User: The target is an H-type lectin domain-containing protein from Roseobacteraceae.

Target sequence: MRNTTFRSQRTGVAQGDVEVFSEFDSGGSMWTGSGGRERRLNVRFDHPFRAIPAVQVTASLMDMHQDTAHRSELVAENISETGFDVVFRTWSDSRVARVRAAWMAIGDLPFEDDWDVE

Starting minibinder sequence: GIKEREVRLKLDIRKGLVSALMNRVSQELARVGGGVSVSADWGDDGPPDDDDRVIEPVDLTLYVPEDIDVDLEALAAKVRAIYEEVVREADQ

A model of the two together, with the target as the first chain:
């Protein structure tokens, strides 16, 4: 069981869902190729945090070929007050049709922040 | 939809440095605007490995949303400068 409590009105949560890539229909190298492959997408927060937030990323969709090894790394990198990168990596003979990622960022809001009005 | 312009570079680099390159390139792209993305394809086989000293071509593609006002030629030059810096630092 897990409880989530905001300690003050200066803490906020931002959330989203992004398509990292979709290469099945296009025949892109995530689906048709091999070797080291990376897709990296910069995500910007609608409003900046006051300090570097904590960010968690998880796959909301991971569509991989049934006949190859499932090799995937999905992480957040370059986390700042204004955004972060969603990064997907694969390698060797893995074939990946598409990936969507859900993300959540938690951190301190600016004192005059946008979230207390909404 | 979303329309994007592409910038393509082919850069010879040690496979162990690709992650550092992508990190540095992405930091520069974050200054350009949201929604800019980068892809990299390198080598035929093997897991990501920071110690791999084999130099191979890496195909980088930058995807820049149509509504971002940036000079693509200048952006490519900045990315190439970052690449040169990464390679130079690794020789230290």
């Amino acid at each position: 069981m897990r409880n989530t409590t905001f300690r003050s009105q200066r803490t906020g949560v931002a959330q989203g869902d992004v398509e990292v890539f979709s290469e099945f229909d296009s025949g892109g190298s995530m689906w048709t190729g091999s070797g080291g492959r990376e897709r990296r997408l910069n995500v910007r927060f609608d409003h900046p945090f006051r300090a570097i937030p904590a960010v968690q990323v998880t796959a909301s969709l991971m569509d991989m070929h049934q006949d190859t090894a499932h090799r995937s790394e999905l992480v957040a990198e370059n986390i700042s007050e204004t955004g972060f990168d969603v990064v997907f990596r694969t390698w060797s003979d893995s074939r990946v049709a598409r990936v969507r990622a859900a993300w959540m960022a938690i951190g301190d809001l600016p004192f005059e922040d946008d979230w207390d009005v909404e | 939809g979303i329309k994007e312009r592409e910038v393509r570079l082919k850069l010879d680099i040690r496979k162990g440095l690709v992650s550092a390159l992508m990190n540095r390139v992405s930091q520069e792209l974050a200054r350009v605007g949201g929604g800019v993305s980068v892809s990299a394809d390198w080598g035929d086989d093997g897991p990501p490995d920071d110690d791999d000293r084999v130099i191979e071509p890496v195909d980088l593609t930058l995807y820049v949303p149509e509504d971002i006002d940036v000079d693509l030629e200048a952006l490519a030059a900045k990315v190439r400068a970052i690449y040169e810096e990464v390679v130079r630092e690794a020789d230290q």

Expert: All structures and binding effects discussed here are computed predictions, and none has been measured.

User: What do the binder replacements Q27A and P47I do in the first round?

Expert: The pair is predicted to be neutral, so the starting design remains the running best. In the binder's first helix, Q27 hydrogen-bonds to target N78, which alanine only grazes. Loop residue P47 rests against target W91, while isoleucine finds no lasting partner. Neither original contact appears essential.

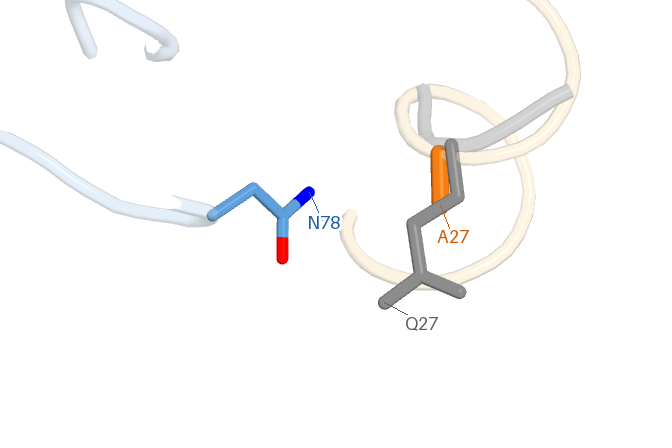
Q27A beside target N78, with the old side chain gray, the new one orange and target residues blue. Here and below, any dashes link polar atoms that lie close in one sampled model; the discussion ignores those that don't recur across predictions.

User: What about D45N, in a binder loop?

Expert: Computed binding is essentially unchanged, and the replacement is not kept. D45 brushes target G35 and S92, and asparagine brushes only S92. Next door, binder D44 gains a backbone hydrogen bond with target G36. The negative charge at position 45 seems to matter little.

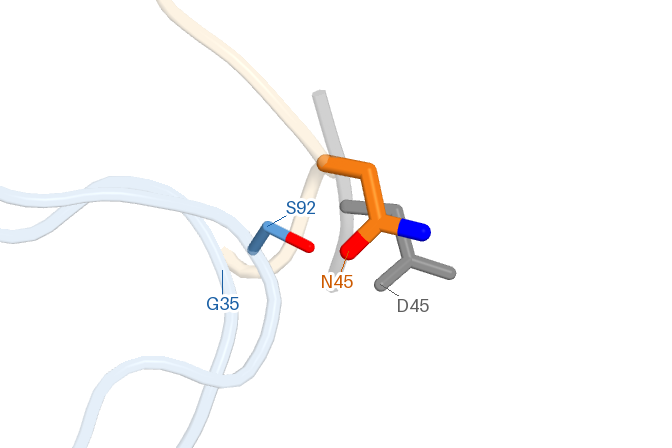
D45N with target G35 and S92.

User: How does the combination of L29V, V36A and W42Q fare?

Expert: Predicted binding is weaker, and the variant has no reliable docked arrangement, so it is dropped. Beforehand, binder L29 has no steady target contact and V36 only skims target L41 and N42. W42, in the binder's second strand, pairs its backbone with target G36 and lies against G36, R37 and E38. Losing that broad aromatic surface is a plausible cause, though the replacements are not tested separately.

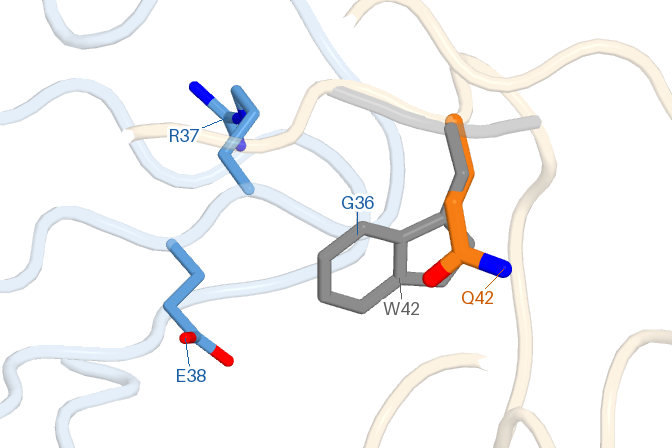
W42Q with target G36, R37 and E38.

User: And a round with G35N, V36I and A40L?

Expert: The modelled interaction stays about level, and the starting design stands. Binder loop positions 35 and 36 go from lightly touching target L41 and N42 to touching just N42. Leucine at strand position 40 keeps alanine's backbone pairing with target E38 and adds packing against it.

Elsewhere, binder M22 moves from target E38 to R40, and binder D44 and D45 gain hydrogen bonds to the target backbone. Binder N23 loses its backbone bond to target N78, and S26 its packing on target R40. Gains and losses may cancel.

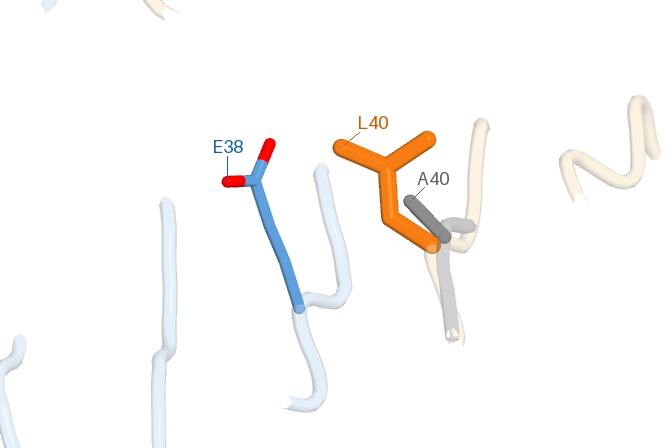
A40L with target E38.

User: What happens with S26Q and A30W in the first helix?

Expert: Computed binding goes down, with no dependable pose, and neither is retained. Binder S26 sits against target R40 and hydrogen-bonds to D85, while binder A30 makes a backbone hydrogen bond to target R44. Both small residues become larger, which may crowd this face of the helix, but either could be responsible.

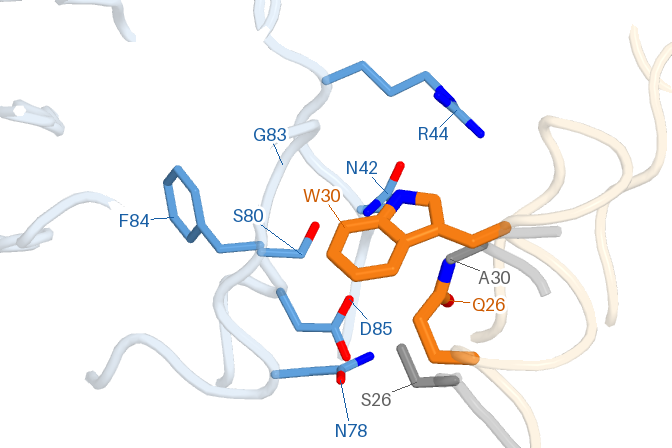
A30W and S26Q among target residues including N42, R44, N78 and D85.

User: What is the effect of A30S with D41T?

Expert: Predicted binding is stronger, and this becomes the running best. Binder S30 preserves the backbone bond to target R44 and adds contact with N42. On the binder strand, T41 keeps aspartate's hydrogen bond to target S29 and its packing on R37, but gives up the salt bridge with R39.

Target R39 instead forms a salt bridge with binder E4 and a hydrogen bond with binder S37. Binder M22 also gains packing on target R40 as S26 loses it. Threonine's branched side chain suits a strand and can still hydrogen-bond, which may help, although the credit belongs to the pair.

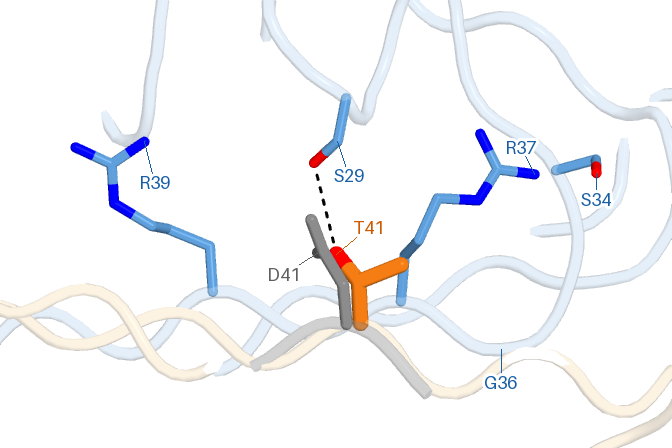
D41T with target S29, S34, G36, R37 and R39.

User: On that design, what do A40Q, G46D and D49K do?

Expert: The modelled interaction gets much weaker and no trustworthy pose emerges, so the running best is unchanged. Binder A40 had paired with the backbone of target E38. In the loop, G46 had only grazed target G36 and W91, and D49 had no stable contact. Glutamine might disturb the strand pairing, or losing glycine might restrict the loop, but this round cannot distinguish these causes.

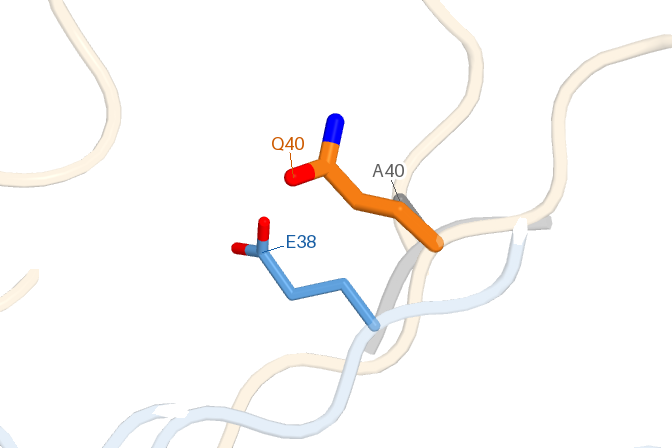
A40Q with target E38.

User: Suppose A40L and W42Q are made together?

Expert: They are predicted to be strongly deleterious and are discarded. The binder has no convincing placement, where previously these positions paired with target E38 and G36 and the tryptophan covered G36 through E38. A40L appeared in a neutral combination, whereas both variants containing W42Q lose predicted binding. That points toward the tryptophan without isolating it.

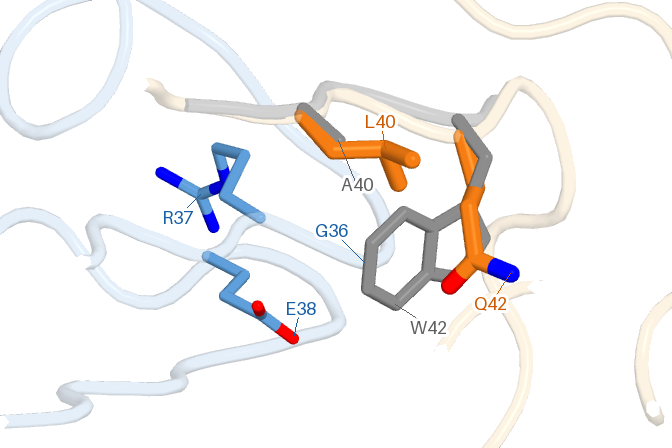
W42Q and A40L with target G36, R37 and E38.

User: How about S39N and D44N?

Expert: Computed binding goes down, so they are not carried forward. Binder strand position 39 trades packing on target R39 for a hydrogen bond to target S29. Loop position 44 trades its backbone bond with target G36 for contact with G35. Binder Q27 regains its bond to target N78, while N23 loses one to target R40. The new contacts apparently do not make up for the old ones or for the lost charge.

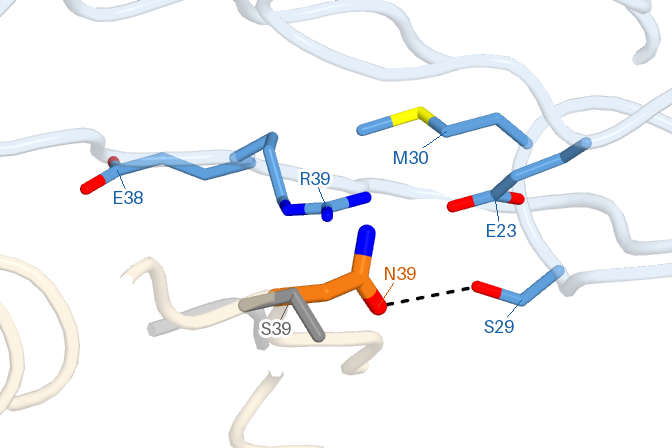
S39N with target E23, S29, M30, E38 and R39.

User: What comes of M22G, A40E and P48Y?

Expert: Predicted binding is far weaker, without a credible pose, and the set is rejected. Binder M22 had packed against target E38 and R40, and glycine removes that side chain while making the helix more flexible. A40E puts a negative charge where the binder pairs with target E38, which could be repulsive. Binder P48 had merely skimmed target R89. Each replacement's share is unknown.

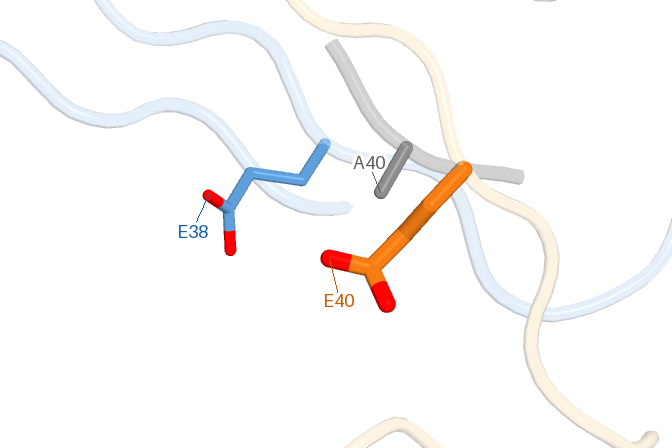
A40E with target E38.

User: And S37Q alone, in the second strand?

Expert: This replacement is predicted to be strongly deleterious and is left behind. Like serine, glutamine hydrogen-bonds to target R39 and contacts L41. It also packs on R39 and reaches the backbone of target V20, and binder S26, Q27 and S39 gain contacts too.

However, binder E4 loses its salt bridge with target R39, and binder M22 and N23 lose their contacts with target R40. The longer side chain may rearrange the interface around these arginines, so extra local contacts need not mean stronger predicted binding.

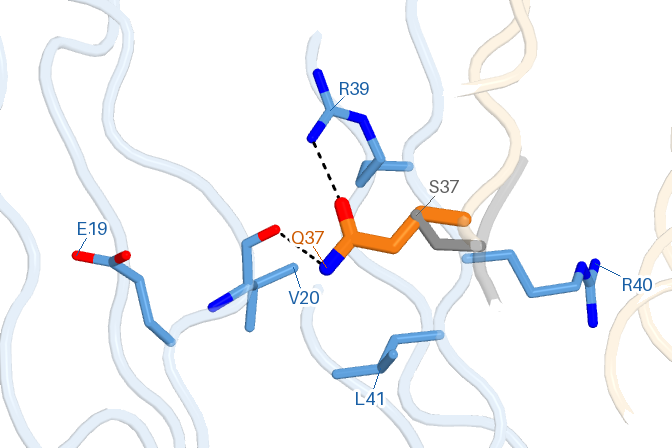
S37Q with target E19, V20, R39, R40 and L41.

User: What do N23L, S26N and V36T bring?

Expert: The modelled interaction gets stronger, making this the running best. Binder position 23 exchanges hydrogen bonds to target R40 and N78 for leucine packing on N78. Binder N26 keeps the bond to target D85 and adds packing on R40 and L41. Binder T36 only brushes target L41, losing valine's backbone bond with N42, and binder V38 stops packing on target R40.

Asparagine may fill the space at position 26 while staying shorter than the glutamine tried earlier, but no replacement here can be credited alone.

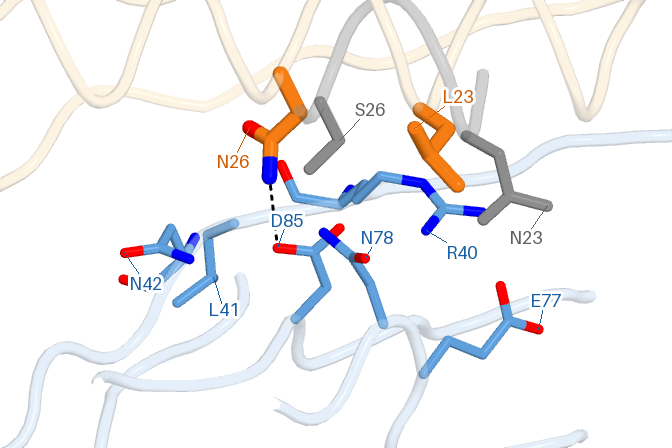
S26N and N23L with target R40, L41, N42, E77, N78 and D85.

User: What does D44M do in the binder loop?

Expert: Computed binding goes down sharply, and aspartate stays. Both residues make only glancing contact with target G35 and G36, so the contacts do not explain the drop.

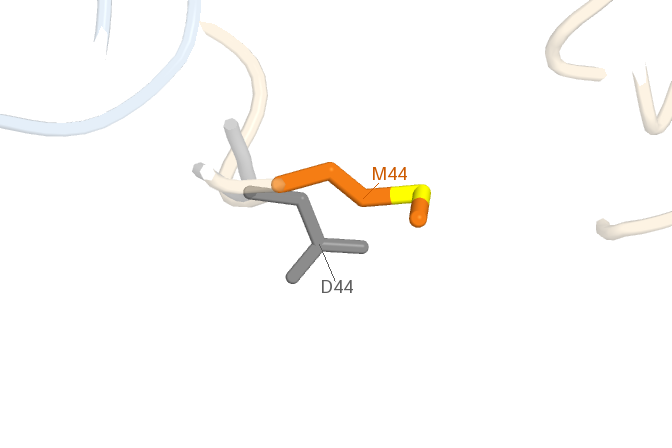
D44M, with no target residue close enough to be drawn.

User: And D44L at the same position?

Expert: Predicted binding is much weaker here too, so the running best holds. Leucine makes a backbone hydrogen bond with target G36, where aspartate only grazed G35 and G36, yet this does not compensate. Methionine, leucine and the earlier variant containing asparagine all lack the carboxylate, suggesting that it supports the loop's shape or provides a useful charge.

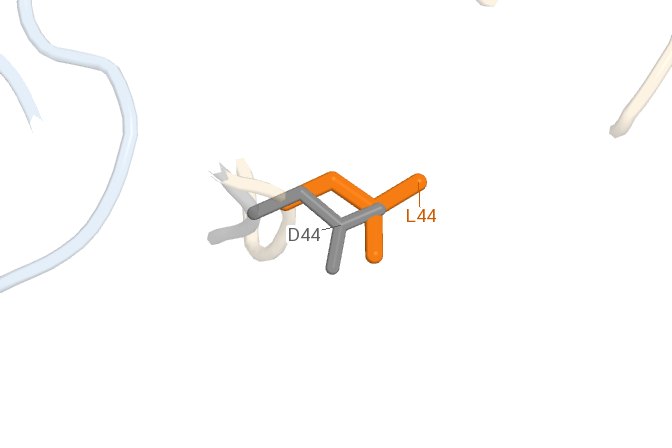
D44L, with no target residue near enough to be shown.

User: How does G43P turn out?

Expert: It is predicted to be beneficial and joins the running best. Binder G43 lightly touches target G35 and G36, and proline lightly touches only G36, so added contact is not the explanation. Proline restricts the backbone and may steady the loop between binder W42 and D44.

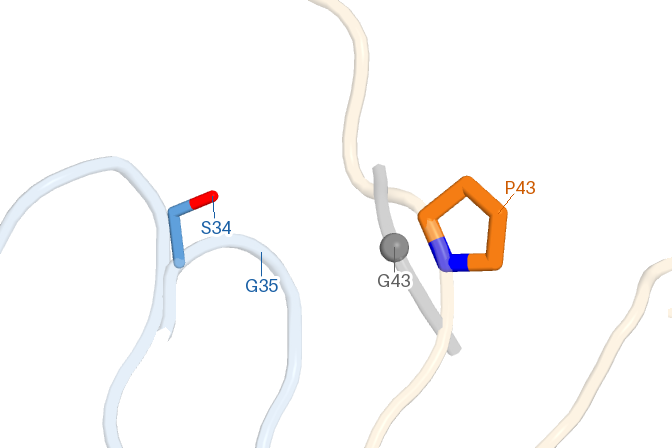
G43P with target S34 and G35.

User: What about S30A, G46E and E56I?

Expert: Together they are predicted to be neutral and are not adopted. Binder position 30 loses its contact with target N42, while loop position 46 and strand position 56 have no steady target contact before or after. The pose shifts, and binder S19 gains hydrogen bonds to target E77 and N78. Meanwhile the bridge from binder E4 to target R39 disappears, as does the packing of binder M22 on target E38 and of N26 on target R40. These changes may offset each other.

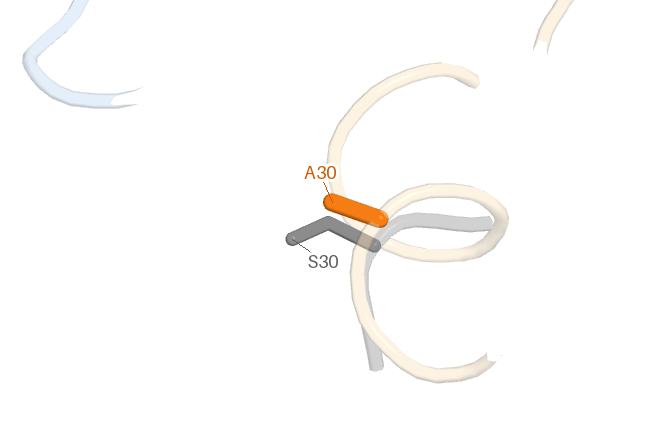
S30A, with the old binder laid onto the new pose and no target residue close enough to be drawn.

User: And S37P with T41V?

Expert: The modelled interaction gets far weaker, with no reliable pose, and both are dropped. Binder S37 had hydrogen-bonded to target R39 and packed on R39 and L41. Binder T41 had bonded to target S29 and packed on R37. Both hydroxyls are removed, and proline may also distort the strand, though their effects cannot be separated.

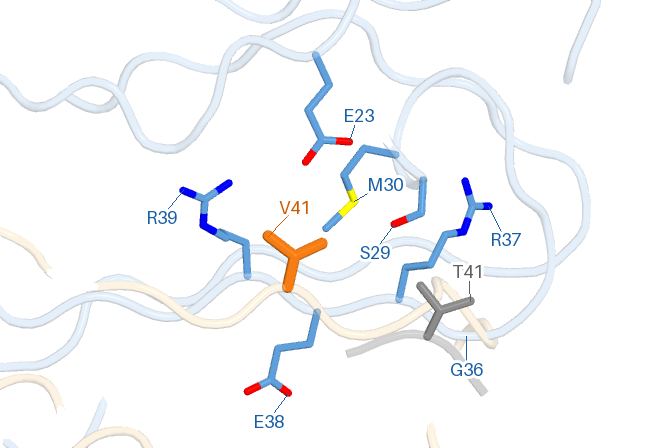
T41V laid onto the earlier design's pose, with target residues including S29, R37, E38 and R39.

User: Which design is best overall, and what does this target want from a binder?

Expert: The best carries N23L, S26N, A30S, V36T, D41T and G43P. Its predicted binding is far stronger than the starting design's, and its interface is modelled with confidence.

Final sequence: GIKEREVRLKLDIRKGLVSALMLRVNQELSRVGGGTSVSATWPDDGPPDDDDRVIEPVDLTLYVPEDIDVDLEALAAKVRAIYEEVVREADQ

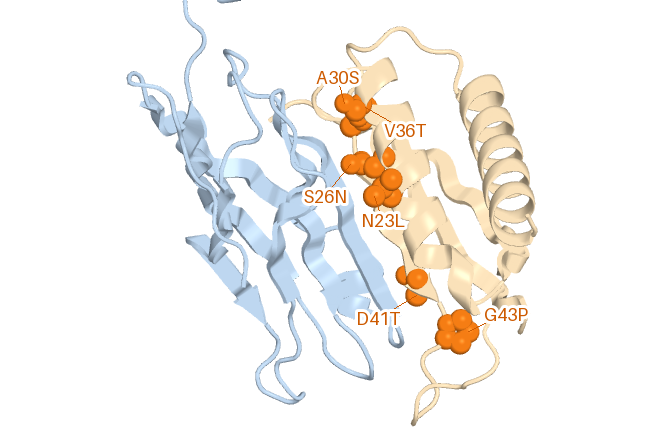
The final complex, with the target pale blue, the binder pale orange and side chains that differ from the start as orange spheres.

The predictions favor a binder strand whose V38, A40 and W42 pair their backbones with target R40, E38 and G36. They favor a large aromatic side chain at 42 and small hydroxyl-bearing ones at 37 and 41, bonding to target R39 and S29. Target R39 is a hub, also meeting acidic E4, small S39 and aromatic Y63 of the binder.

On the helix, they favor methionine at 22 against target E38, a compact polar residue at 26 bonding to target D85, and a small residue at 30 near target N42. In the loop, they favor proline at 43 and aspartate at 44, which in the final model touches target G35 and bonds to the backbone of S92.

The clearest things to avoid are glutamine at binder position 37 and hydrophobic replacements at 44. With less certainty, since they appear only in combinations, the predictions also disfavor losing W42 or M22, bulk at 30, long polar side chains at 26 or 40, and proline at 37.